A phenylalanine in a loop of the target, flanked in sequence by an aspartate and a short hydrophobic strand, marked the site examined here. The target was ribosome-binding factor A from Oscillospiraceae, possibly a single domain of it, and the binder was a nanobody.

Target sequence: MASTKIERLNEDIKRELISIVSQMKDPRLDCFLTIMRVETAPDLTNAKVHISVLEGDQACEDAIKALKKGQGFIRGELSKRLHIKRSPEFTFVKDEGAAYAQKINEILRNINKNDN

Starting nanobody: QVQLVESGGGLVQAGDSLRLSCAASGLTFSERGMGWFRQAPGREREFVASISKSGSTAYGTDSVKGRFAISRDNAKNTMYLQMNSLKPEDTAVYYCAAKIGPVLTPGSLYWGQGTQVTVSS

Computed backbone of the complex, before any changes:
């Protein structure tokens, strides 16, 4: 089904974006940032990425600018990892959904990650 | 092995001040964003304050702004939270956290064990 295929693609992109963004060094990404969801257009040319930042709206806008500046790196890495010829063009936006609070609380409850 | 150890909590009266410390080891402290979180009994853990590796600060709520000040001393691998004009509503366990990477996921933070702050009226 087309919706199932797009939903799977969205989750794959989200997983890889988390990994790729974690490697980026831009100081504006030095904040408590969450990738909330990915929405890929049906023609696969564009995807909207919903971002949230605990530090507030200004920090979120700064992080979005950093992600936009890094889009070439992000798309290049994504193409390699997903084995696709061309990644969608990403639009990074502030997340305004109610699910933000639930997702952040879920992450904060996971307190057992002092790894060796 | 990464360790974050909070200290400086205790029982105080409303209007008092406390300074919390978070001593870090097993990581490159100067290259990591840090934060303070707190959790009162029966409530969700909430964001209190953060400080970037460059020293930029942010605060969670208006009631915390102006009363609390976060700082860091990279030479001592220590982050601080100065808490002034304490109120009973500030009663909570305070946790320090260190970022592993820029994106929050399960396992993306190192956490301390917490220090209790109790503010009686």
């Amino acid at each position: 089904m087309a919706s199932t295929k797009i939903e799977r693609l969205n989750e794959d992109i989200k997983r890889e974006l988390i990994s790729i963004v974690s490697q980026m060094k831009d100081p504006r990404l030095d904040c408590f940032l969450t990738i909330m969801r990915v929405e890929t257009a049906p023609d696969l040319t564009n995807a909207k990425v919903h971002i949230s930042v605990l530090e507030g709206d200004q920090a979120c806008e700064d992080a979005i600018k950093a992600l936009k500046k890094g889009q070439g790196f992000i798309r290049g890495e994504l193409s390699k990892r997903l084995h696709i010829k061309r990644s969608p063009e990403f639009t990074f936006v502030k997340d305004e959904g109610a699910a933000y609070a639930q997702k952040i609380n879920e992450i904060l409850r996971n307190i057992n990650k002092n790894d060796n | 092995q990464v360790q974050l150890v909070e200290s400086g909590g205790g029982l105080v009266q409303a209007g008092d001040s406390l300074r919390l410390s978070c001593a870090a080891s097993g990581l490159t402290f100067s290259e990591r964003g840090m934060g303070w979180f707190r959790q009162a009994p029966g409530r969700e853990r909430e964001f209190v304050a953060s400080i970037s590796k460059s020293g930029s600060t942010a605060y969670g709520t208006d009631s915390v702004k102006g009363r609390f000040a976060i700082s860091r001393d990279n030479a001592k691998n220590t982050m601080y939270l100065q808490m002034n004009s304490l109120k009973p509503e500030d009663t909570a366990v305070y946790y320090c956290a260190a970022k592993i990477g820029p994106v929050l996921t399960p396992g993306s933070l190192y956490w301390g064990q917490g220090t209790q702050v109790t503010v009686s009226s």

All structures were computed, and every verdict on binding came from a prediction rather than a measurement. Residues were numbered sequentially along each chain, not by an antibody scheme. At the start, the nanobody's CDR3 lay against target Ile18, Val21, Phe32 and Leu33, its CDR2 met Asp30 and Glu55, and its framework reached Leu54, Leu108 and Ile111. Each round mutated the template, the best design up to that point.

In round 1, the sequence containing the CDR3 mutations L104F and L109F was predicted to bind more loosely, and the template was kept. Binder Phe104 preserved the backbone hydrogen bond to target Leu33 but exchanged Ile107 for the target's Ile104 and Leu108. Binder Phe109 lay against target Phe32, as the leucine had.

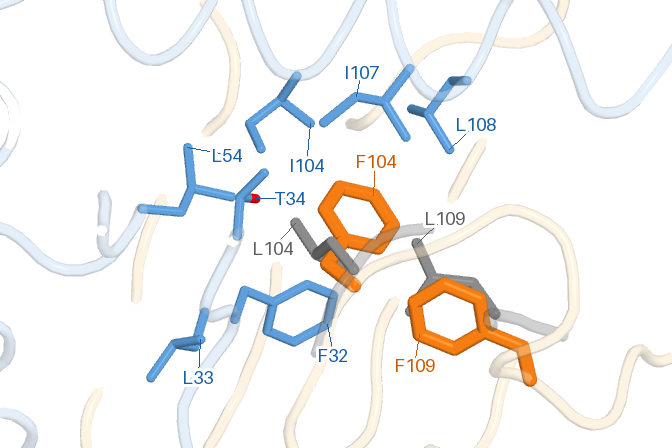
L104F and L109F near target Phe32, Leu33 and Ile107, with old side chains gray, new ones orange and target residues blue. Here and below, any dashes link polar atoms that lie close in one sampled model; the description keeps to bonds found in a majority of the models.

Round 2 tested L104F alone, and its affinity declined in silico. The ring contacted target Phe32, Leu54 and Ile104, and the backbone gained a hydrogen bond to Thr34, but Ile107 was again lost. Branched leucine probably fitted this hydrophobic surface better than a flat ring, and it stayed.

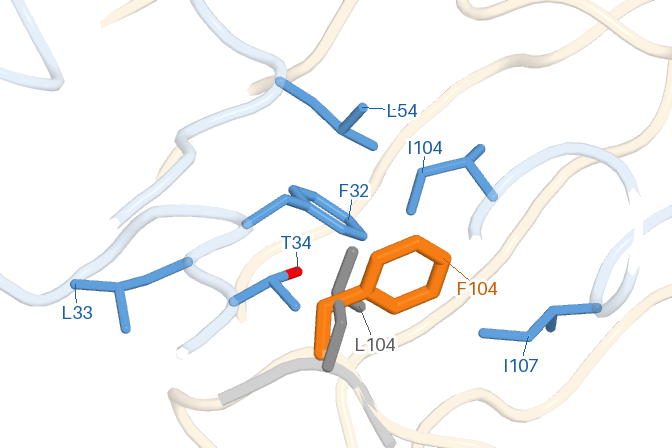
L104F with target Phe32, Leu33, Thr34 and Leu54.

Once P102V and P106T were made in CDR3 in round 3, the binder was expected to grip more tightly. Binder Val102 kept the proline's contacts with target Ser22 and Leu29, though not Val21, while Thr106 met target Asn110 instead of Ile107. Removing two rigid prolines may have let the loop settle, but neither mutation was isolated. Both entered the template.

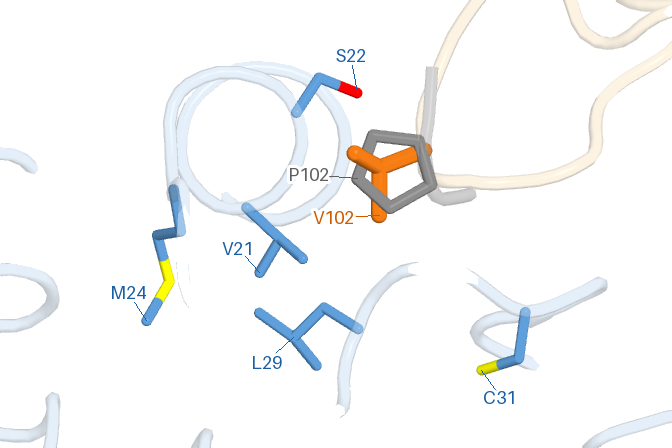
P102V with target Val21, Ser22 and Leu29.

In round 4, G35F in CDR1 and T106Q in CDR3 made predicted binding much weaker. Binder Phe35 pressed on target Phe32, which glycine had only grazed, and Gln106 hydrogen-bonded to the backbone of target Asn110. However, the pose shifted, framework Phe37 left target Phe32 and Leu54, and binder Glu31 approached the like-charged target Asp30. Neither mutation was kept.

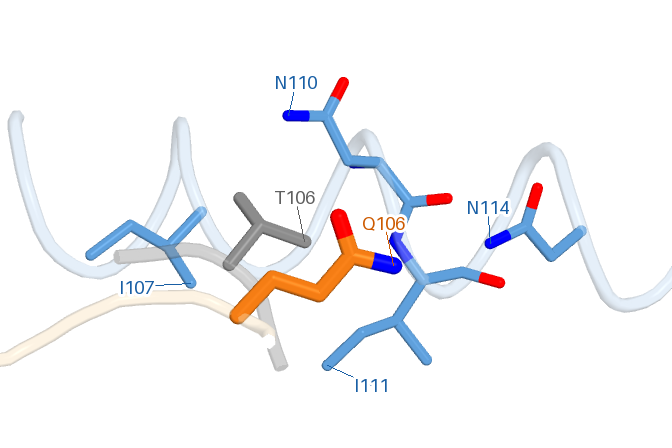
T106Q with target Asn110 and Ile111.

The sequence containing only G35F, in round 5, also bound far more loosely in the model and was dropped. It could not be placed reliably on the target, suggesting that glycine left room that the original pose needed around target Phe32.

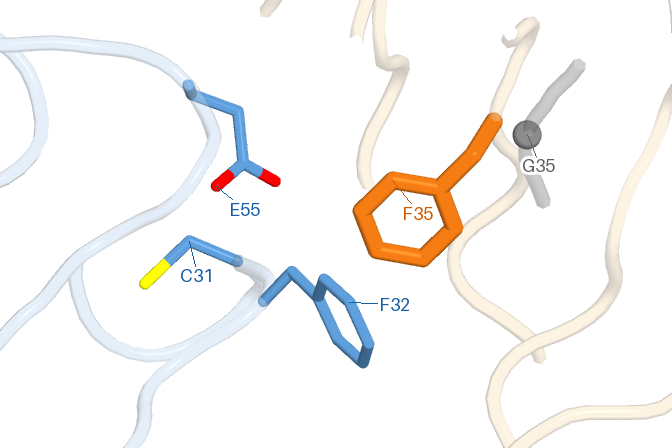
G35F with target Cys31, Phe32 and Glu55.

In round 6, the computed affinity of the CDR2 variant with S54H and A58Q fell sharply. Binder His54 reached target Pro27, whereas serine had skimmed Asp30, and Gln58 took over alanine's contact with target Glu55. Binder Tyr110 lost target Asn114, but such modest changes did not explain so large a decline. The template was unchanged.

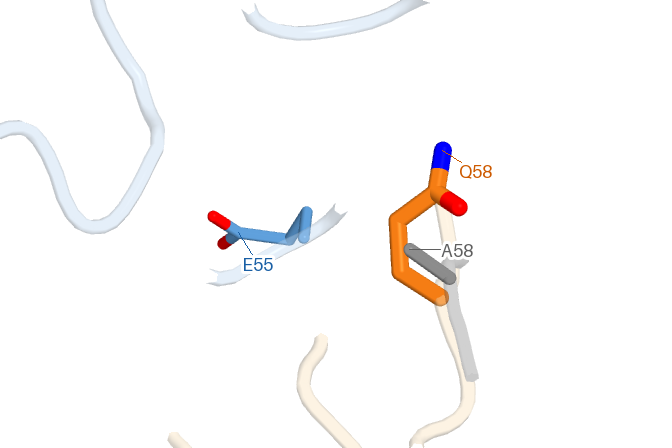
A58Q with target Glu55.

With S50R in CDR2 in round 7, the binder was predicted to grip more loosely. Arginine still touched target Phe32 and replaced serine's hydrogen bond to Glu55 with a salt bridge. The long side chain may have been awkward where a small hydroxyl already reached the carboxylate, and serine was retained.

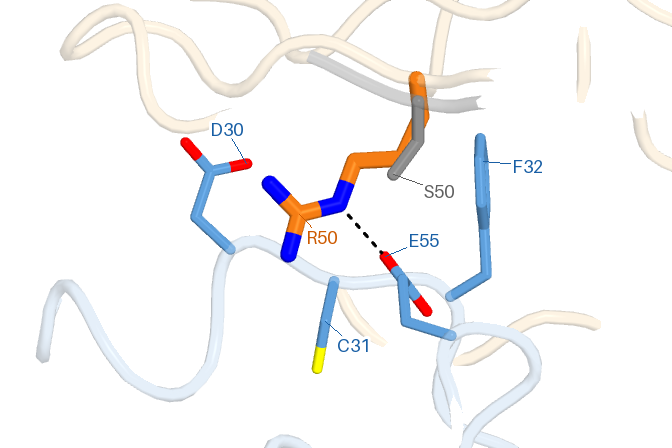
S50R with target Phe32 and Glu55.

In round 8, K53R in CDR2 and the CDR3 reversion T106P made essentially no difference to modelled binding. Binder Arg53 added a salt bridge to the existing backbone hydrogen bond with target Asp30, while Pro106 lost Asn110. The effects may have cancelled or both been small, and neither mutation was adopted.

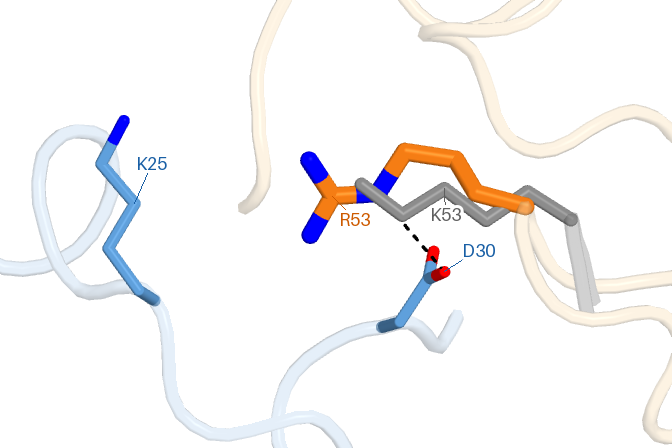
K53R with target Lys25 and Asp30.

The round 9 sequence, containing K99V and V103D in CDR3, was computed to bind far more loosely and was discarded. Binder Val99 could not reproduce lysine's salt bridge to target Asp30 or its hydrogen bond to the Cys31 backbone. Binder Asp103 kept only Ile18 from valine's hydrophobic patch of target Ile18, Val21, Leu33 and Ile35. The pose moved, breaking the backbone bond between binder Leu104 and target Leu33. A charge in this patch was plausibly costly, although it was not tested alone.

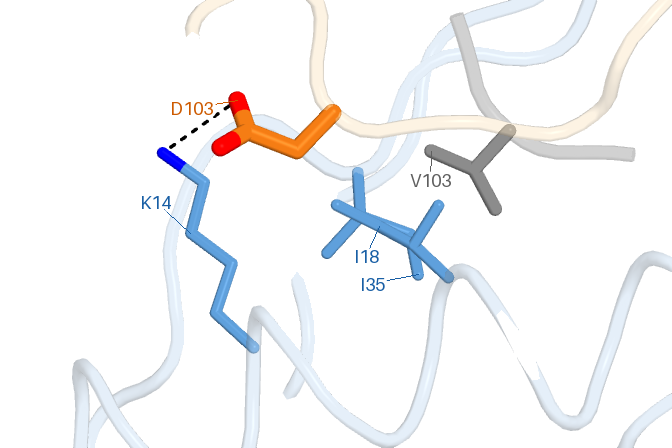
V103D with target Lys14, Ile18 and Ile35, the old binder overlaid on the new pose.

In round 10, the CDR2 variant with S50G and K53H showed a steep decline in predicted affinity. Binder His53 gained contact with target Pro27 and another hydrogen bond to Asp30. Gly50, however, lost the hydrogen bond to target Glu55, and framework Phe47 and Phe37 lost Glu55 and Leu54, respectively. Together with round 7, this suggested a preference for a small polar residue at binder position 50. The template stood.

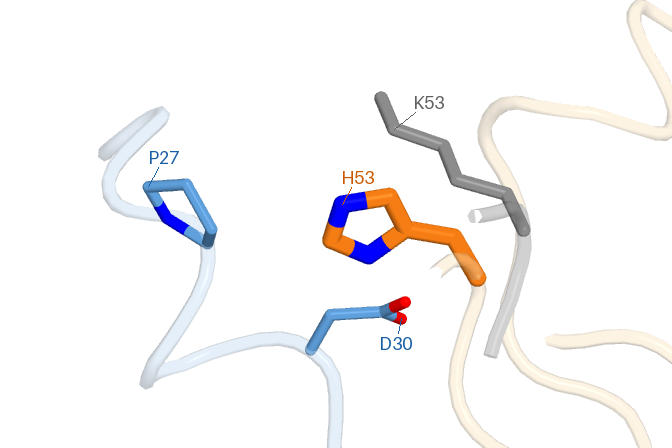
K53H with target Pro27 and Asp30.

Once T105G and L109F were made in CDR3 in round 11, the modelled grip was much looser, and the pair was rejected. Binder Gly105 gave up threonine's contact with target Ile18, while Phe109 added Leu108 to Phe32. Framework Glu44 lost target Asn105 and its salt bridge to Arg109. Glycine may have loosened the loop, but the two effects could not be separated.

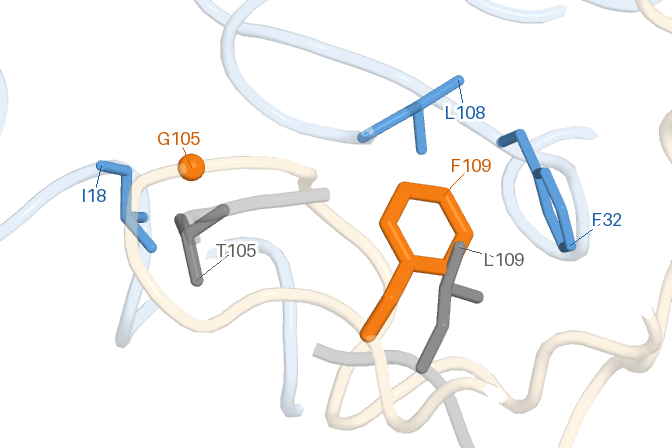
L109F and T105G with target Ile18, Phe32 and Leu108.

In round 12, L109I in CDR3 left predicted binding about the same. Isoleucine kept target Phe32 and added Ile111, while the framework lost Leu108 and the salt bridge to Arg109. Either aliphatic side chain appeared acceptable, and leucine remained.

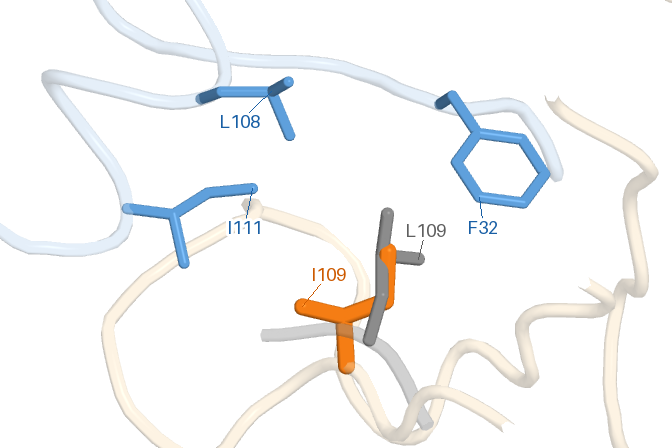
L109I with target Phe32, Leu108 and Ile111.

The round 13 sequence, containing S52T and T57S in CDR2, was predicted to bind more tightly and became the template. Binder Thr52 rested on target Asp30 as serine had, and position 57 made no lasting contact before or after. Binder Tyr59 replaced Ala58 against target Glu55, and Lys99 gained contact with Cys31 but lost its salt bridge to Asp30. The benefit may have come indirectly, through a small rearrangement of CDR2.

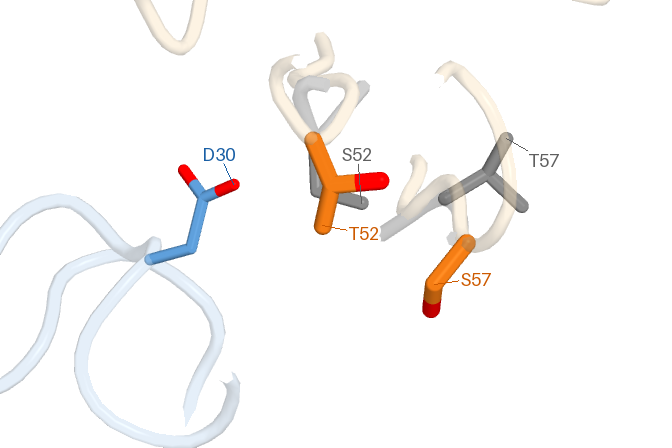
S52T and T57S with target Asp30.

In round 14, the variant with V102Y and L104Y in CDR3 declined in computed affinity and was not retained. Binder Tyr102 kept target Ser22 but lost valine's backbone hydrogen bond to it, along with the Val21 and Leu29 contacts. Tyr104 lost all steady contact, including the backbone bond to target Leu33, and the pose shifted. As with L104F, an aromatic ring seemed a poor substitute for leucine.

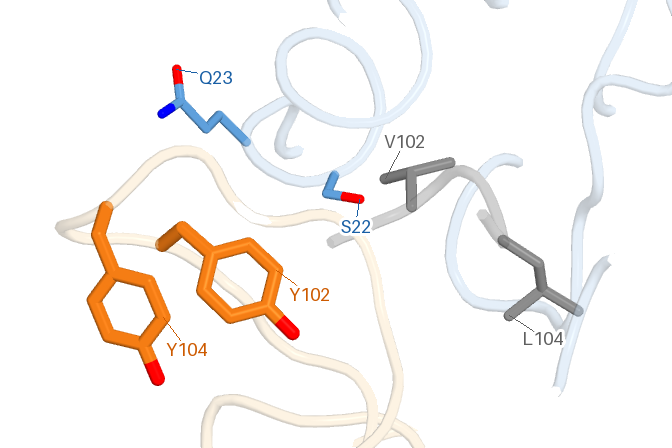
V102Y and L104Y with target Ser22 and Gln23, the old binder overlaid on the new pose.

With G35I in CDR1 in round 15, the binder was expected to grip far more loosely. Isoleucine found no stable partner, and the binder moved, separating its Phe37 from target Phe32 and breaking the hydrogen bond from Ser50 to target Glu55. Bulk again appeared to disturb the pose, and glycine stayed.

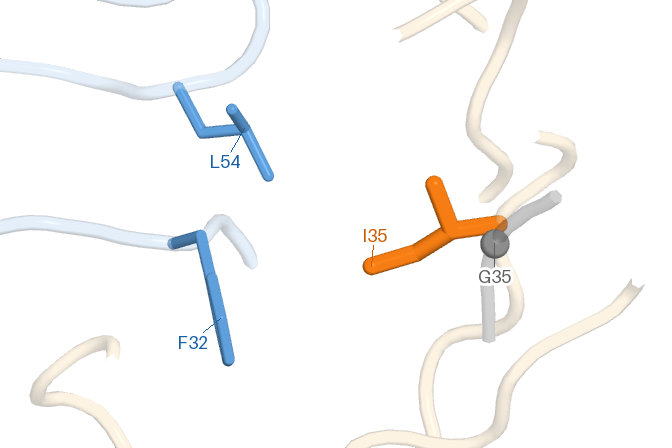
G35I with target Phe32 and Leu54.

In round 16, G35F in CDR1 with G107E in CDR3 made little difference to predicted binding. Binder Phe35 contacted target Phe32, Leu54 and Glu55, displacing Phe37 from the first two, while Glu107 lost glycine's faint contacts with target Asn110 and Lys113. In the shifted pose, binder Tyr59 hydrogen-bonded to target Asp62. This alternative arrangement may have compensated for the bulk at position 35, but the template was kept.

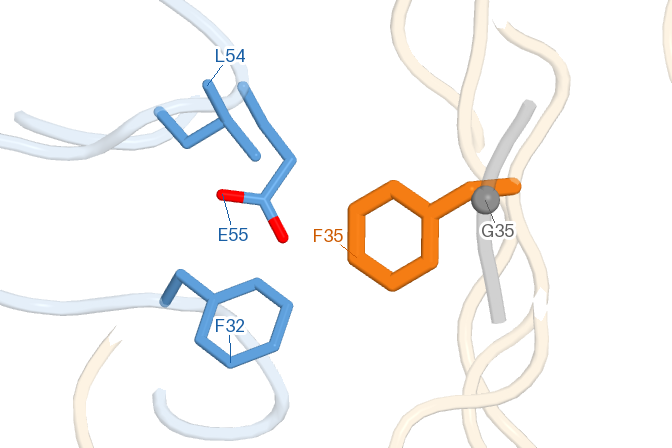
G35F with target Phe32, Leu54 and Glu55.

In round 17, the sequence containing G101Q in CDR3 bound more tightly in the model and was adopted. Glutamine only brushed target Ile18 and Ser22, glycine having brushed Ser22, and binder Leu104 lost target Leu54. The contacts did not explain the gain, although replacing glycine may have steadied the loop.

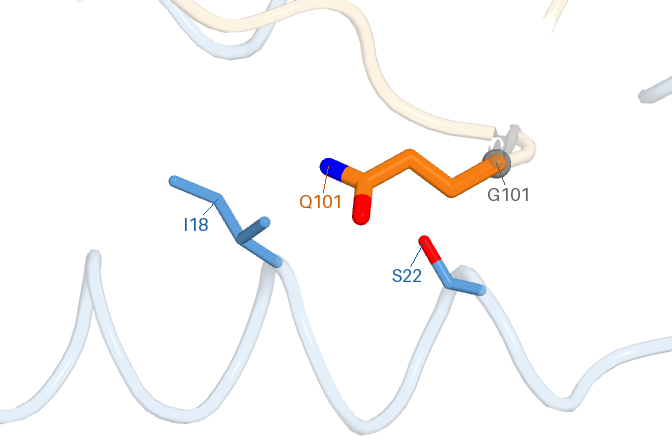
G101Q with target Ile18 and Ser22.

The best design therefore carried S52T, T57S, G101Q, P102V and P106T. It was predicted to bind far better than the starting nanobody, with a confidently modelled interface.

Final sequence: QVQLVESGGGLVQAGDSLRLSCAASGLTFSERGMGWFRQAPGREREFVASITKSGSSAYGTDSVKGRFAISRDNAKNTMYLQMNSLKPEDTAVYYCAAKIQVVLTTGSLYWGQGTQVTVSS

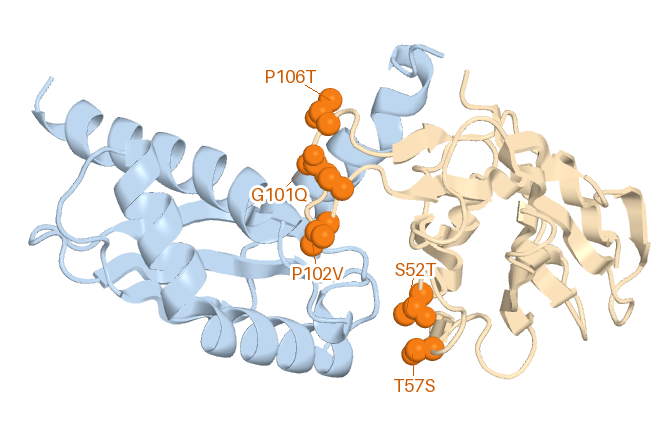
The final complex, with the target pale blue, the binder pale orange and side chains differing from the start as orange spheres.

Overall, the predictions favored compact hydrophobic residues in CDR3: Val102 against target Val21 and Ser22, Val103 in the Ile18, Val21, Leu33 and Ile35 patch, and Leu104 bonded through its backbone to target Leu33. Target Phe32 was surrounded by binder Phe37, Ser50, Lys99, Leu104 and a leucine or isoleucine at 109, while framework Phe47 and Trp111 covered target Leu54, Leu108 and Ile111. At the acidic edge, the models favored small hydroxyl residues, with binder Ser50 hydrogen-bonded to target Glu55 and Thr52 beside Asp30; added salt bridges brought no evident gain. They argued against aromatic rings at binder position 104, arginine at 50 and bulk at 35, which never preserved the pose. Less certainly, because these were tested only in pairs, they also disfavored a charge at 103 and glycine at 50 or 105.